# A minibinder against a Bifidobacterium LytR/AlgR response regulator

The starting design, a 74-residue minibinder, rested two helices and a terminal strand against a LytR/AlgR family response regulator transcription factor from Bifidobacterium.

Starting design: SEEEEEYADFMNSPEFKELLKEFKENGPKAVMEKLWKEAQESGFKKAQKYLTYIYRYYNKLNSKDSSRYFDLKA

Target, possibly one domain of the protein: MRIPLADIRYLDVRRNYVTVHADRDYTVKRPLGEFEAELGDGFCRVGRAMIVNLRRIRCVGRSSVQLTDGTTLPLPRGAYEPLNRAIIDQT

In silico complex, binder last:
């Protein structure tokens, strides 16, 4: 199954299942680290449990990140600074 | 929404016009580095917000992409 990278908003993991949040949700049993390696520089690991598409970021607070579709995700402690750095480096 | 109105207001502001001049002269990364430094050194939350607005503007200009795909079960 091929998913346009631009359609992927974020990924999260619960136990050993990764959900790819795109035009719909796709759930597979694979390590999050495999997705991180394959998705590349346009995507940023956020804590242990998420990967966010940097092009889908609308705003970044100290405890949350809002995506362009209005989705608000919790931002783990210590993720604020690396996320802002990733945004700048992507540019 | 309130955020979209705030972004639109920024895009019409004198602050954006100044940042756009820097954007054109020094590039978007330099502007964002400056804004990030201001946000960290002064605790100025508005500077970090301006950083995200400049990033959004940059992405609009560079939206020509990419038929790149992720193969979920290859």
């Amino acid at each position: 199954m091929r998913i346009p990278l631009a359609d992927i908003r974020y990924l999260d993991v619960r136990r050993n299942y990764v959900t790819v949040h795109a035009d719909r949700d796709y759930t597979v049993k694979r390590p999050l680290g495999e997705f991180e390696a394959e998705l590349g520089d346009g995507f940023c690991r956020v804590g242990r449990a998420m990967i966010v598409n940097l092009r889908r970021i609308r705003c970044v607070g100290r405890s949350s990140v809002q995506l362009t579709d209005g989705t608000t995700l919790p931002l783990p402690r210590g993720a604020y600074e690396p996320l802002n750095r990733a945004i700048i480096d992507q540019t | 929404s309130e955020e979209e109105e705030e972004y639109a207001d920024f895009m019409n502001s004198p602050e954006f016009k100044e940042l756009l001049k820097e954007f054109k002269e020094n590039g978007p990364k330099a502007v964002m580095e400056k804004l990030w430094k201001e946000a960290q050194e002064s605790g100025f939350k508005k500077a970090q917000k301006y950083l995200t607005y400049i990033y959004r503007y940059y992405n609009k200009l560079n939206s020509k992409d990419s038929s790149r795909y992720f193969d979920l079960k290859a």

Binder helices 3 and 4 covered the target's C-terminal stretch, Y80 to T91, and helix 4 also reached target L54 and C59. The binder's strand paired with the target's N-terminal strand, setting binder F70 and L72 among mostly hydrophobic side chains.

Nothing here was measured: the structures and all effects on binding are a prediction model's estimates, presumably sensible ones. Each step altered the reference, meaning the best design so far.

## The helical face and the loop before the strand

Step 1 combined P28->K in helix 3 with R68->G just before the strand. The proline had rested against target T91, and the arginine had shared a backbone hydrogen bond with target L5. The variant was predicted to bind far worse and was dropped. It could not be placed reliably on the target; losing a rigid proline and gaining a flexible glycine may have loosened both sites.

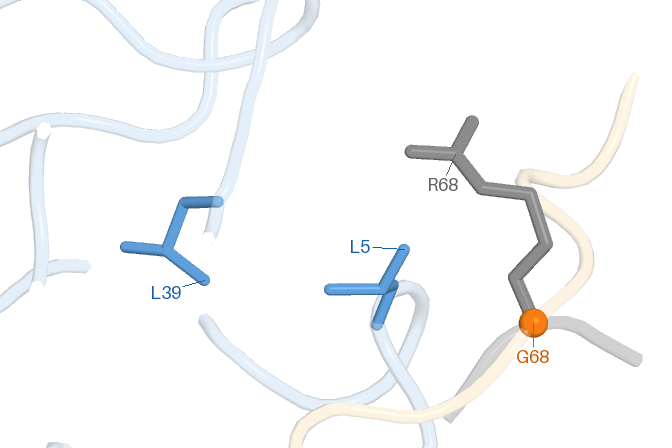
R68->G beside target L5 and L39, with the old side chain gray, the new residue orange and target residues blue. In every panel, a dashed line is a polar contact in that particular model; the text counts only contacts that most of the models share.

Step 2 made E25->K in helix 2, which lacked a lasting target contact, and N62->T in the loop, whose backbone had hydrogen-bonded to target R55. Computed binding went up, and both changes entered the reference. Threonine also bonded to target R55, and its branched side chain may have steadied the loop, though its effect was not separated from the lysine's.

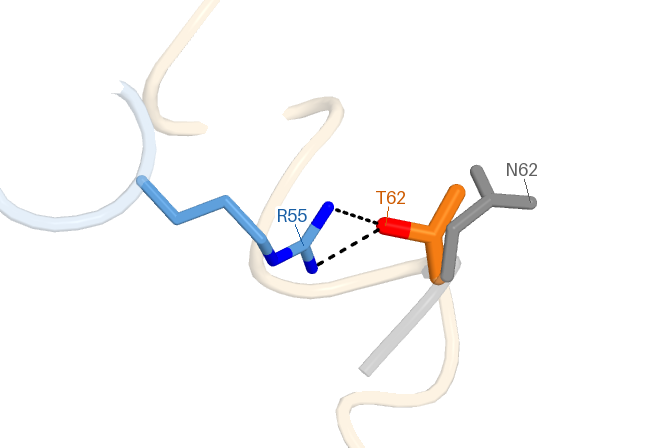
N62->T beside target R55.

## Hydrophobic contacts of the helices and strand

Step 3 brought K29->R and E33->R to helix 3, T52->V to helix 4 and F70->W to the strand. Binder K29 had touched target D89 and T91, E33 had formed a salt bridge with target R85, T52 had met target C59, and F70 had nestled among target I8, F35, E38 and L39. The result was expected to be a much weaker binder and was discarded. No dependable complex emerged, possibly because tryptophan overfilled the phenylalanine's site.

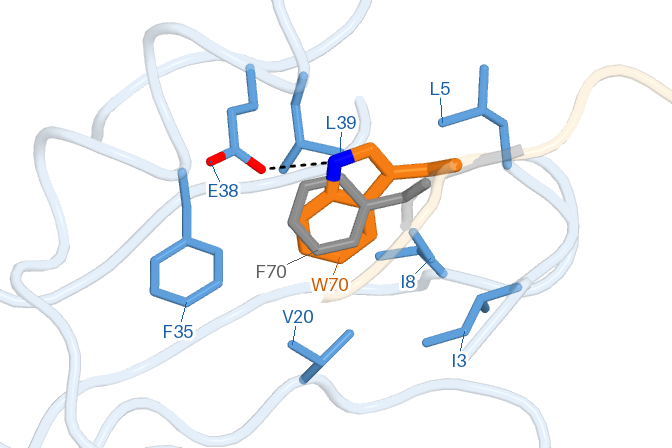
F70->W among target I3, I8, F35, E38 and L39.

Step 4 paired E3->N in helix 1, which had grazed target R58 and Q66, with M32->W in helix 3, which had lain against target I87, I88 and T91. Computed binding fell sharply, so the reference stood. The binder's position became uncertain, perhaps because a rigid indole could not fit where methionine had bent into place.

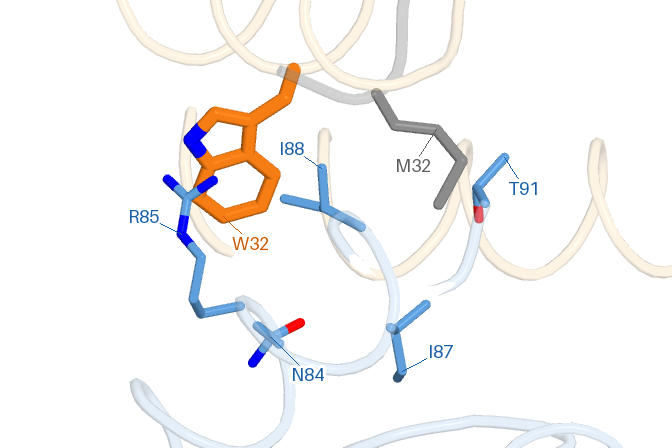
M32->W, overlaid on the earlier design's pose, near target I87, I88 and T91.

Step 5 made M32->S, Y55->R, K64->Y and Y69->M. Besides the methionine's patch, this involved Y55 of helix 4, against target L54, I87 and Q90; loop residue K64, brushing target R55; and Y69, across target R2, I3 and P4. The design was predicted to bind much worse and was set aside. It had no trustworthy placement; lost hydrophobic surface and a new positive charge near target R55 were both plausible causes.

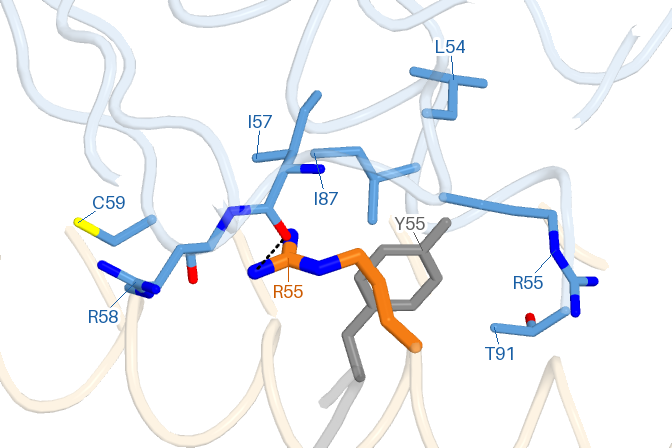
Binder Y55->R near target L54, R55, R58 and I87.

Step 6 introduced A39->S in helix 3, where alanine had no regular partner, and T52->N, where threonine had leaned on target C59. This variant was expected to be a stronger binder and became the reference. Asparagine kept that contact, reached target V60 and hydrogen-bonded to its backbone, while serine skimmed target R62. An amide suits exposed strand backbone, which may have outweighed some lost packing at target I87 and I88.

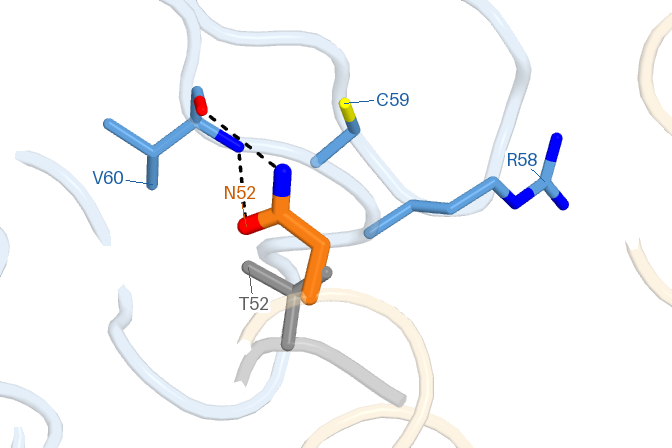
T52->N beside target R58, C59 and V60.

Step 7 combined L51->D, K64->S, Y69->L and F70->A. L51 in helix 4 had lightly touched target N84 and I88, K64 had sat near the like-charged target R55, and the two aromatics had lined the strand pairing. Computed binding dropped steeply, and nothing was kept. The model found no convincing arrangement, plausibly because alanine left the phenylalanine's hydrophobic site empty, although the other changes could have contributed.

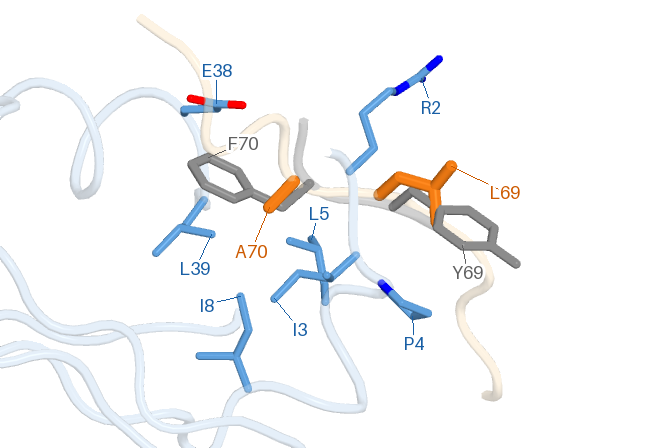
F70->A and Y69->L near target R2, I3, P4, I8 and L39.

## Helix 3 and the flanking contacts

Step 8 made two changes in helix 3: M32->L, where methionine had contacted target I88 and T91, and Q40->Y, where glutamine had just reached target Y80. The pair was predicted to bind far worse and was not adopted. Leucine retained both contacts and tyrosine hydrogen-bonded to target E81. However, binder Y55 traded its bonds to target L54 and Q90 for one to N84, which binder Q48 lost, and this rearrangement may have been costly.

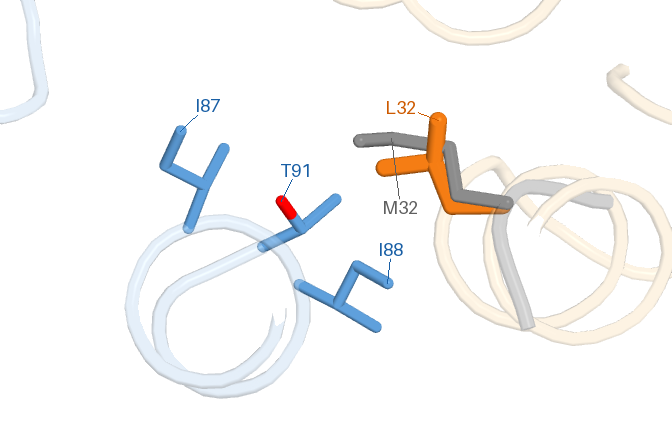
M32->L beside target I87, I88 and T91.

Step 9 made K29->E, T62->D, Y69->W and L72->F. The lysine had touched target I88 and D89, the threonine target R55, the tyrosine target R2 to P4, and the leucine target M1, I3, Y26, V28 and F35. Computed binding went far down, leaving the reference in place. The binder shifted: E29 paired with target R62, M32 left its patch, and F72 lacked the contact with target F35. Repulsion between the new glutamate and target D89 may have encouraged the move.

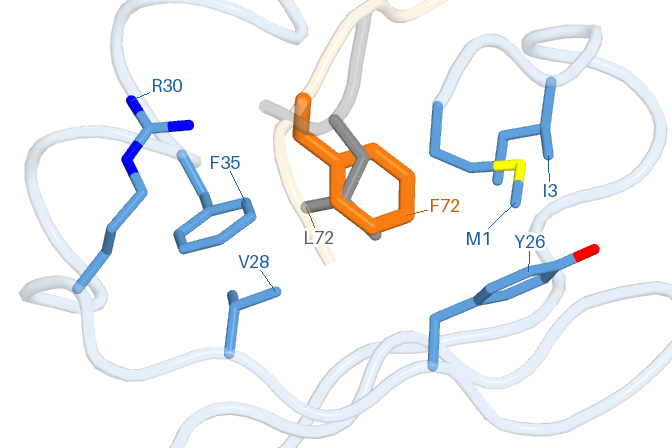
L72->F among target M1, I3, Y26, V28 and F35.

Step 10 repeated M32->L and Q40->Y, adding F44->S at a loop position with no stable target contact and N59->L in helix 4, where asparagine had hydrogen-bonded to target R55. The design was predicted to bind better, and all four changes were carried forward. Binder L32 touched target T91, Y40 again bonded to target E81, and L59 lay along target R55. Binder S44 only grazed target R62, but S39 gained hydrogen bonds to target R62 and Y80. The two added changes together reversed the outcome of step 8, perhaps by letting the end of helix 3 settle closer.

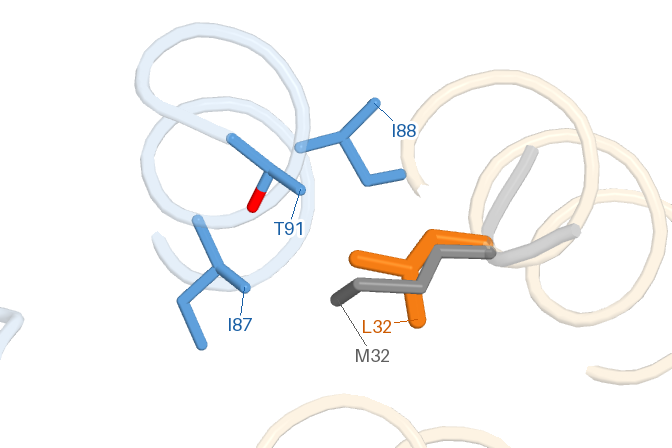
M32->L with target I87, I88 and T91.

## Along the target's C-terminal helix

Step 11 joined W36->F in helix 3 with K45->E in helix 4. Tryptophan had covered target Y80, E81, N84 and I88, while lysine had scarcely met target R62. Computed binding stayed about level, and the reference was retained. Phenylalanine covered the same residues, suggesting that a smaller ring sufficed; the glutamate's new salt bridge with target R62 brought no evident net gain.

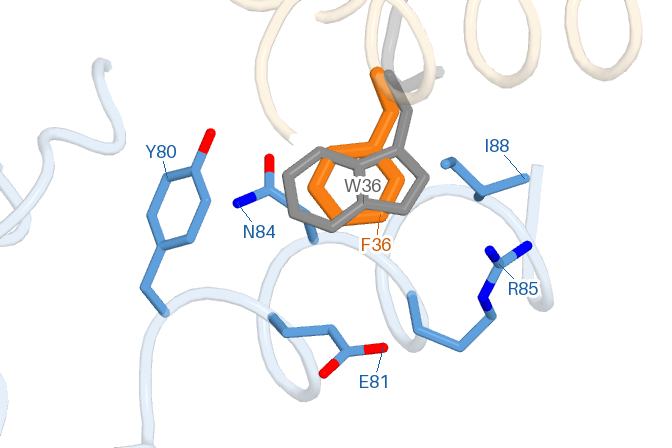
W36->F against target Y80, E81, N84 and I88.

Step 12 made L32->F, W36->M, Q48->F and L59->D. The leucines had touched target T91 and R55 respectively, W36 had covered the target helix, and Q48 in helix 4 had hydrogen-bonded to target V60, Y80 and N84. Expected to be a far weaker binder, the variant was rejected. It lacked a reliable bound structure, but phenylalanine could not have supplied the glutamine's hydrogen bonds, and added bulk at position 32 may also have hurt.

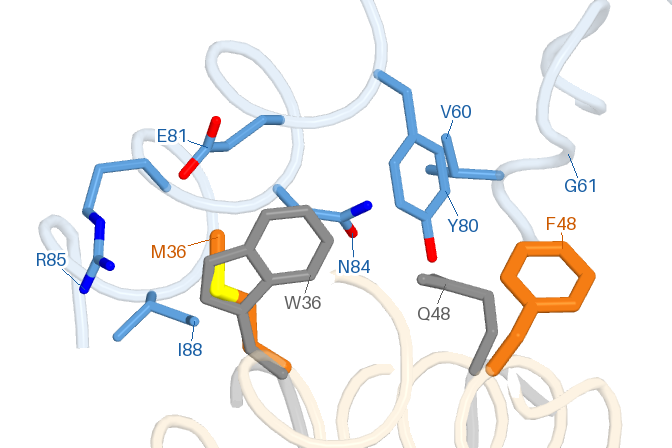
W36->M and Q48->F near target V60, Y80, N84 and I88.

Step 13 changed two residues that had rested on target T91, through P28->I and L32->I. Computed binding declined greatly, and neither was kept. Binder I32 reached target I88 and T91, but I28 lost steady contact, and the salt bridge from binder E4 to target R58 disappeared. As in step 1, proline may have been needed to shape the start of helix 3.

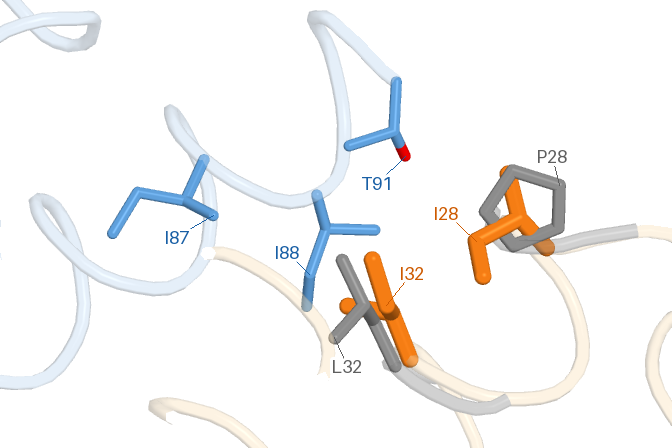
L32->I and P28->I near target I87, I88 and T91.

Step 14 combined W36->F, at the ring covering the target helix, with Q48->N, shortening the amide that had linked target V60, Y80 and N84. The variant was predicted to bind about as well, so the reference remained. Phenylalanine kept the ring's contacts and added target R85. Asparagine still bonded to target V60 and Y80, suggesting that the bond to N84 was dispensable here.

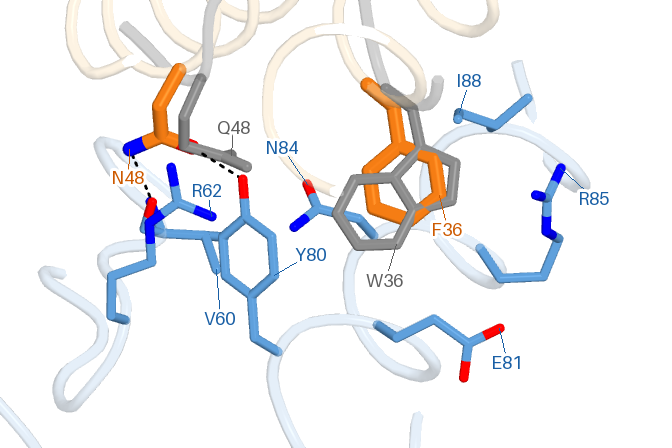
W36->F and Q48->N near target V60, Y80, N84 and R85.

Step 15 placed W36->F alongside K29->H, Y58->F and R68->D. Binder K29 had bonded to the backbone of target D89, Y58 in helix 4 had pressed against target T91, and R68 had paired with target L5. This design was predicted to bind much worse and was abandoned. Binder H29, F36 and D68 held on to their partners, but F58 hardly reached target T91, P28 left it, and Q48 lost its bonds to target V60 and Y80. Since W36->F had been tolerated twice, the other changes were likelier causes.

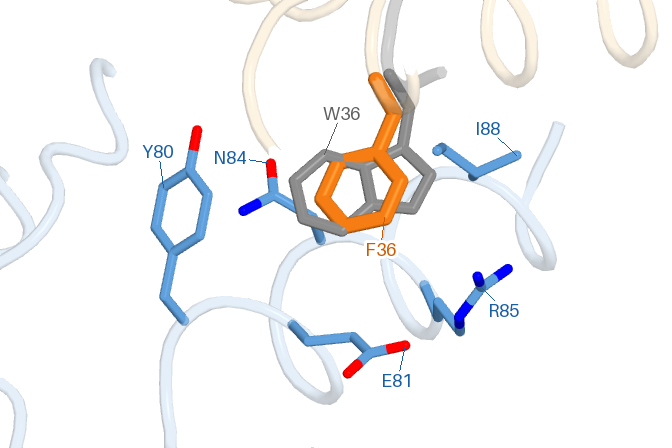
W36->F beside target Y80, E81, N84, R85 and I88.

Step 16 made E3->K, where glutamate had brushed target Q66, and Q48->S, at the glutamine bridging target V60, Y80 and N84. Computed binding was essentially unchanged, and the reference stayed. Lysine still brushed target Q66, serine only grazed target Y80, and binder S39 lost its hydrogen bonds to the target. The contacts did not explain why these losses cost so little.

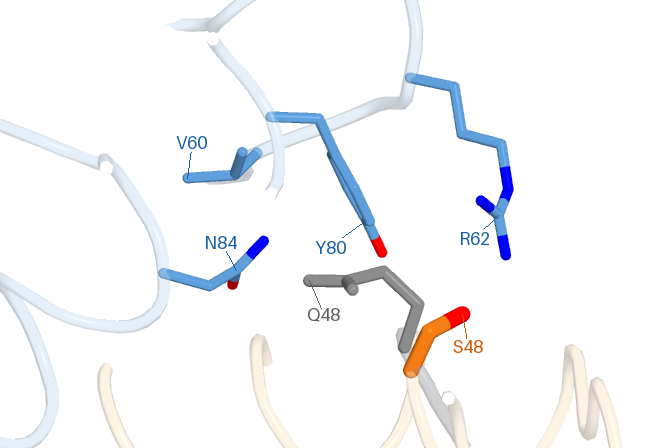
Q48->S near target V60, R62, Y80 and N84.

## The whole interface

The best design came from step 10 and was expected to be a far stronger binder than the start, with a confidently modelled interface. It carried E25->K, M32->L, A39->S, Q40->Y, F44->S, T52->N, N59->L and N62->T.

Final design: SEEEEEYADFMNSPEFKELLKEFKKNGPKAVLEKLWKESYESGSKKAQKYLNYIYRYYLKLTSKDSSRYFDLKA

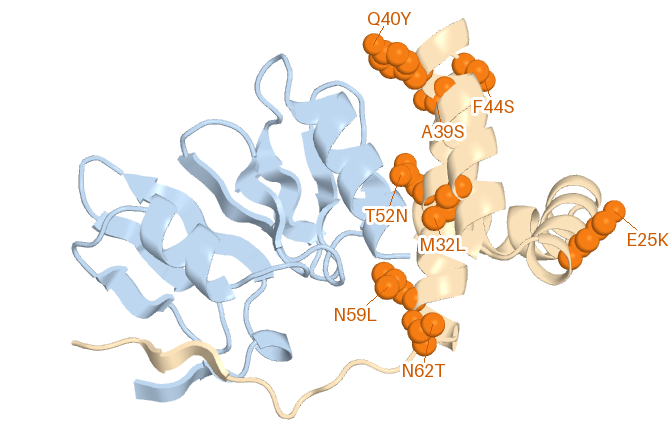
The final complex, with the target pale blue, the binder pale orange and side chains that differ from the start as orange spheres.

The predictions favored keeping two largely hydrophobic anchors. One was the binder's strand, with Y69, F70 and L72 against the target's N-terminal region. The other faced the target's C-terminal stretch, with proline at binder position 28, methionine or, in the right company, leucine at 32, an aromatic ring at 36, and tyrosines at 55 and 58. Around these, the favored designs offered N52 to the backbone of target V60, serines at 39 and 44 near target R62, and L59 and T62 to target R55. Position 48 tolerated smaller polar residues.

The predictions disfavored designs that replaced binder P28, resized F70, put an aromatic ring at 32, or added charge at 51, 55 or 59. Each of these came with other changes, so they are best treated as risks to avoid rather than isolated causes.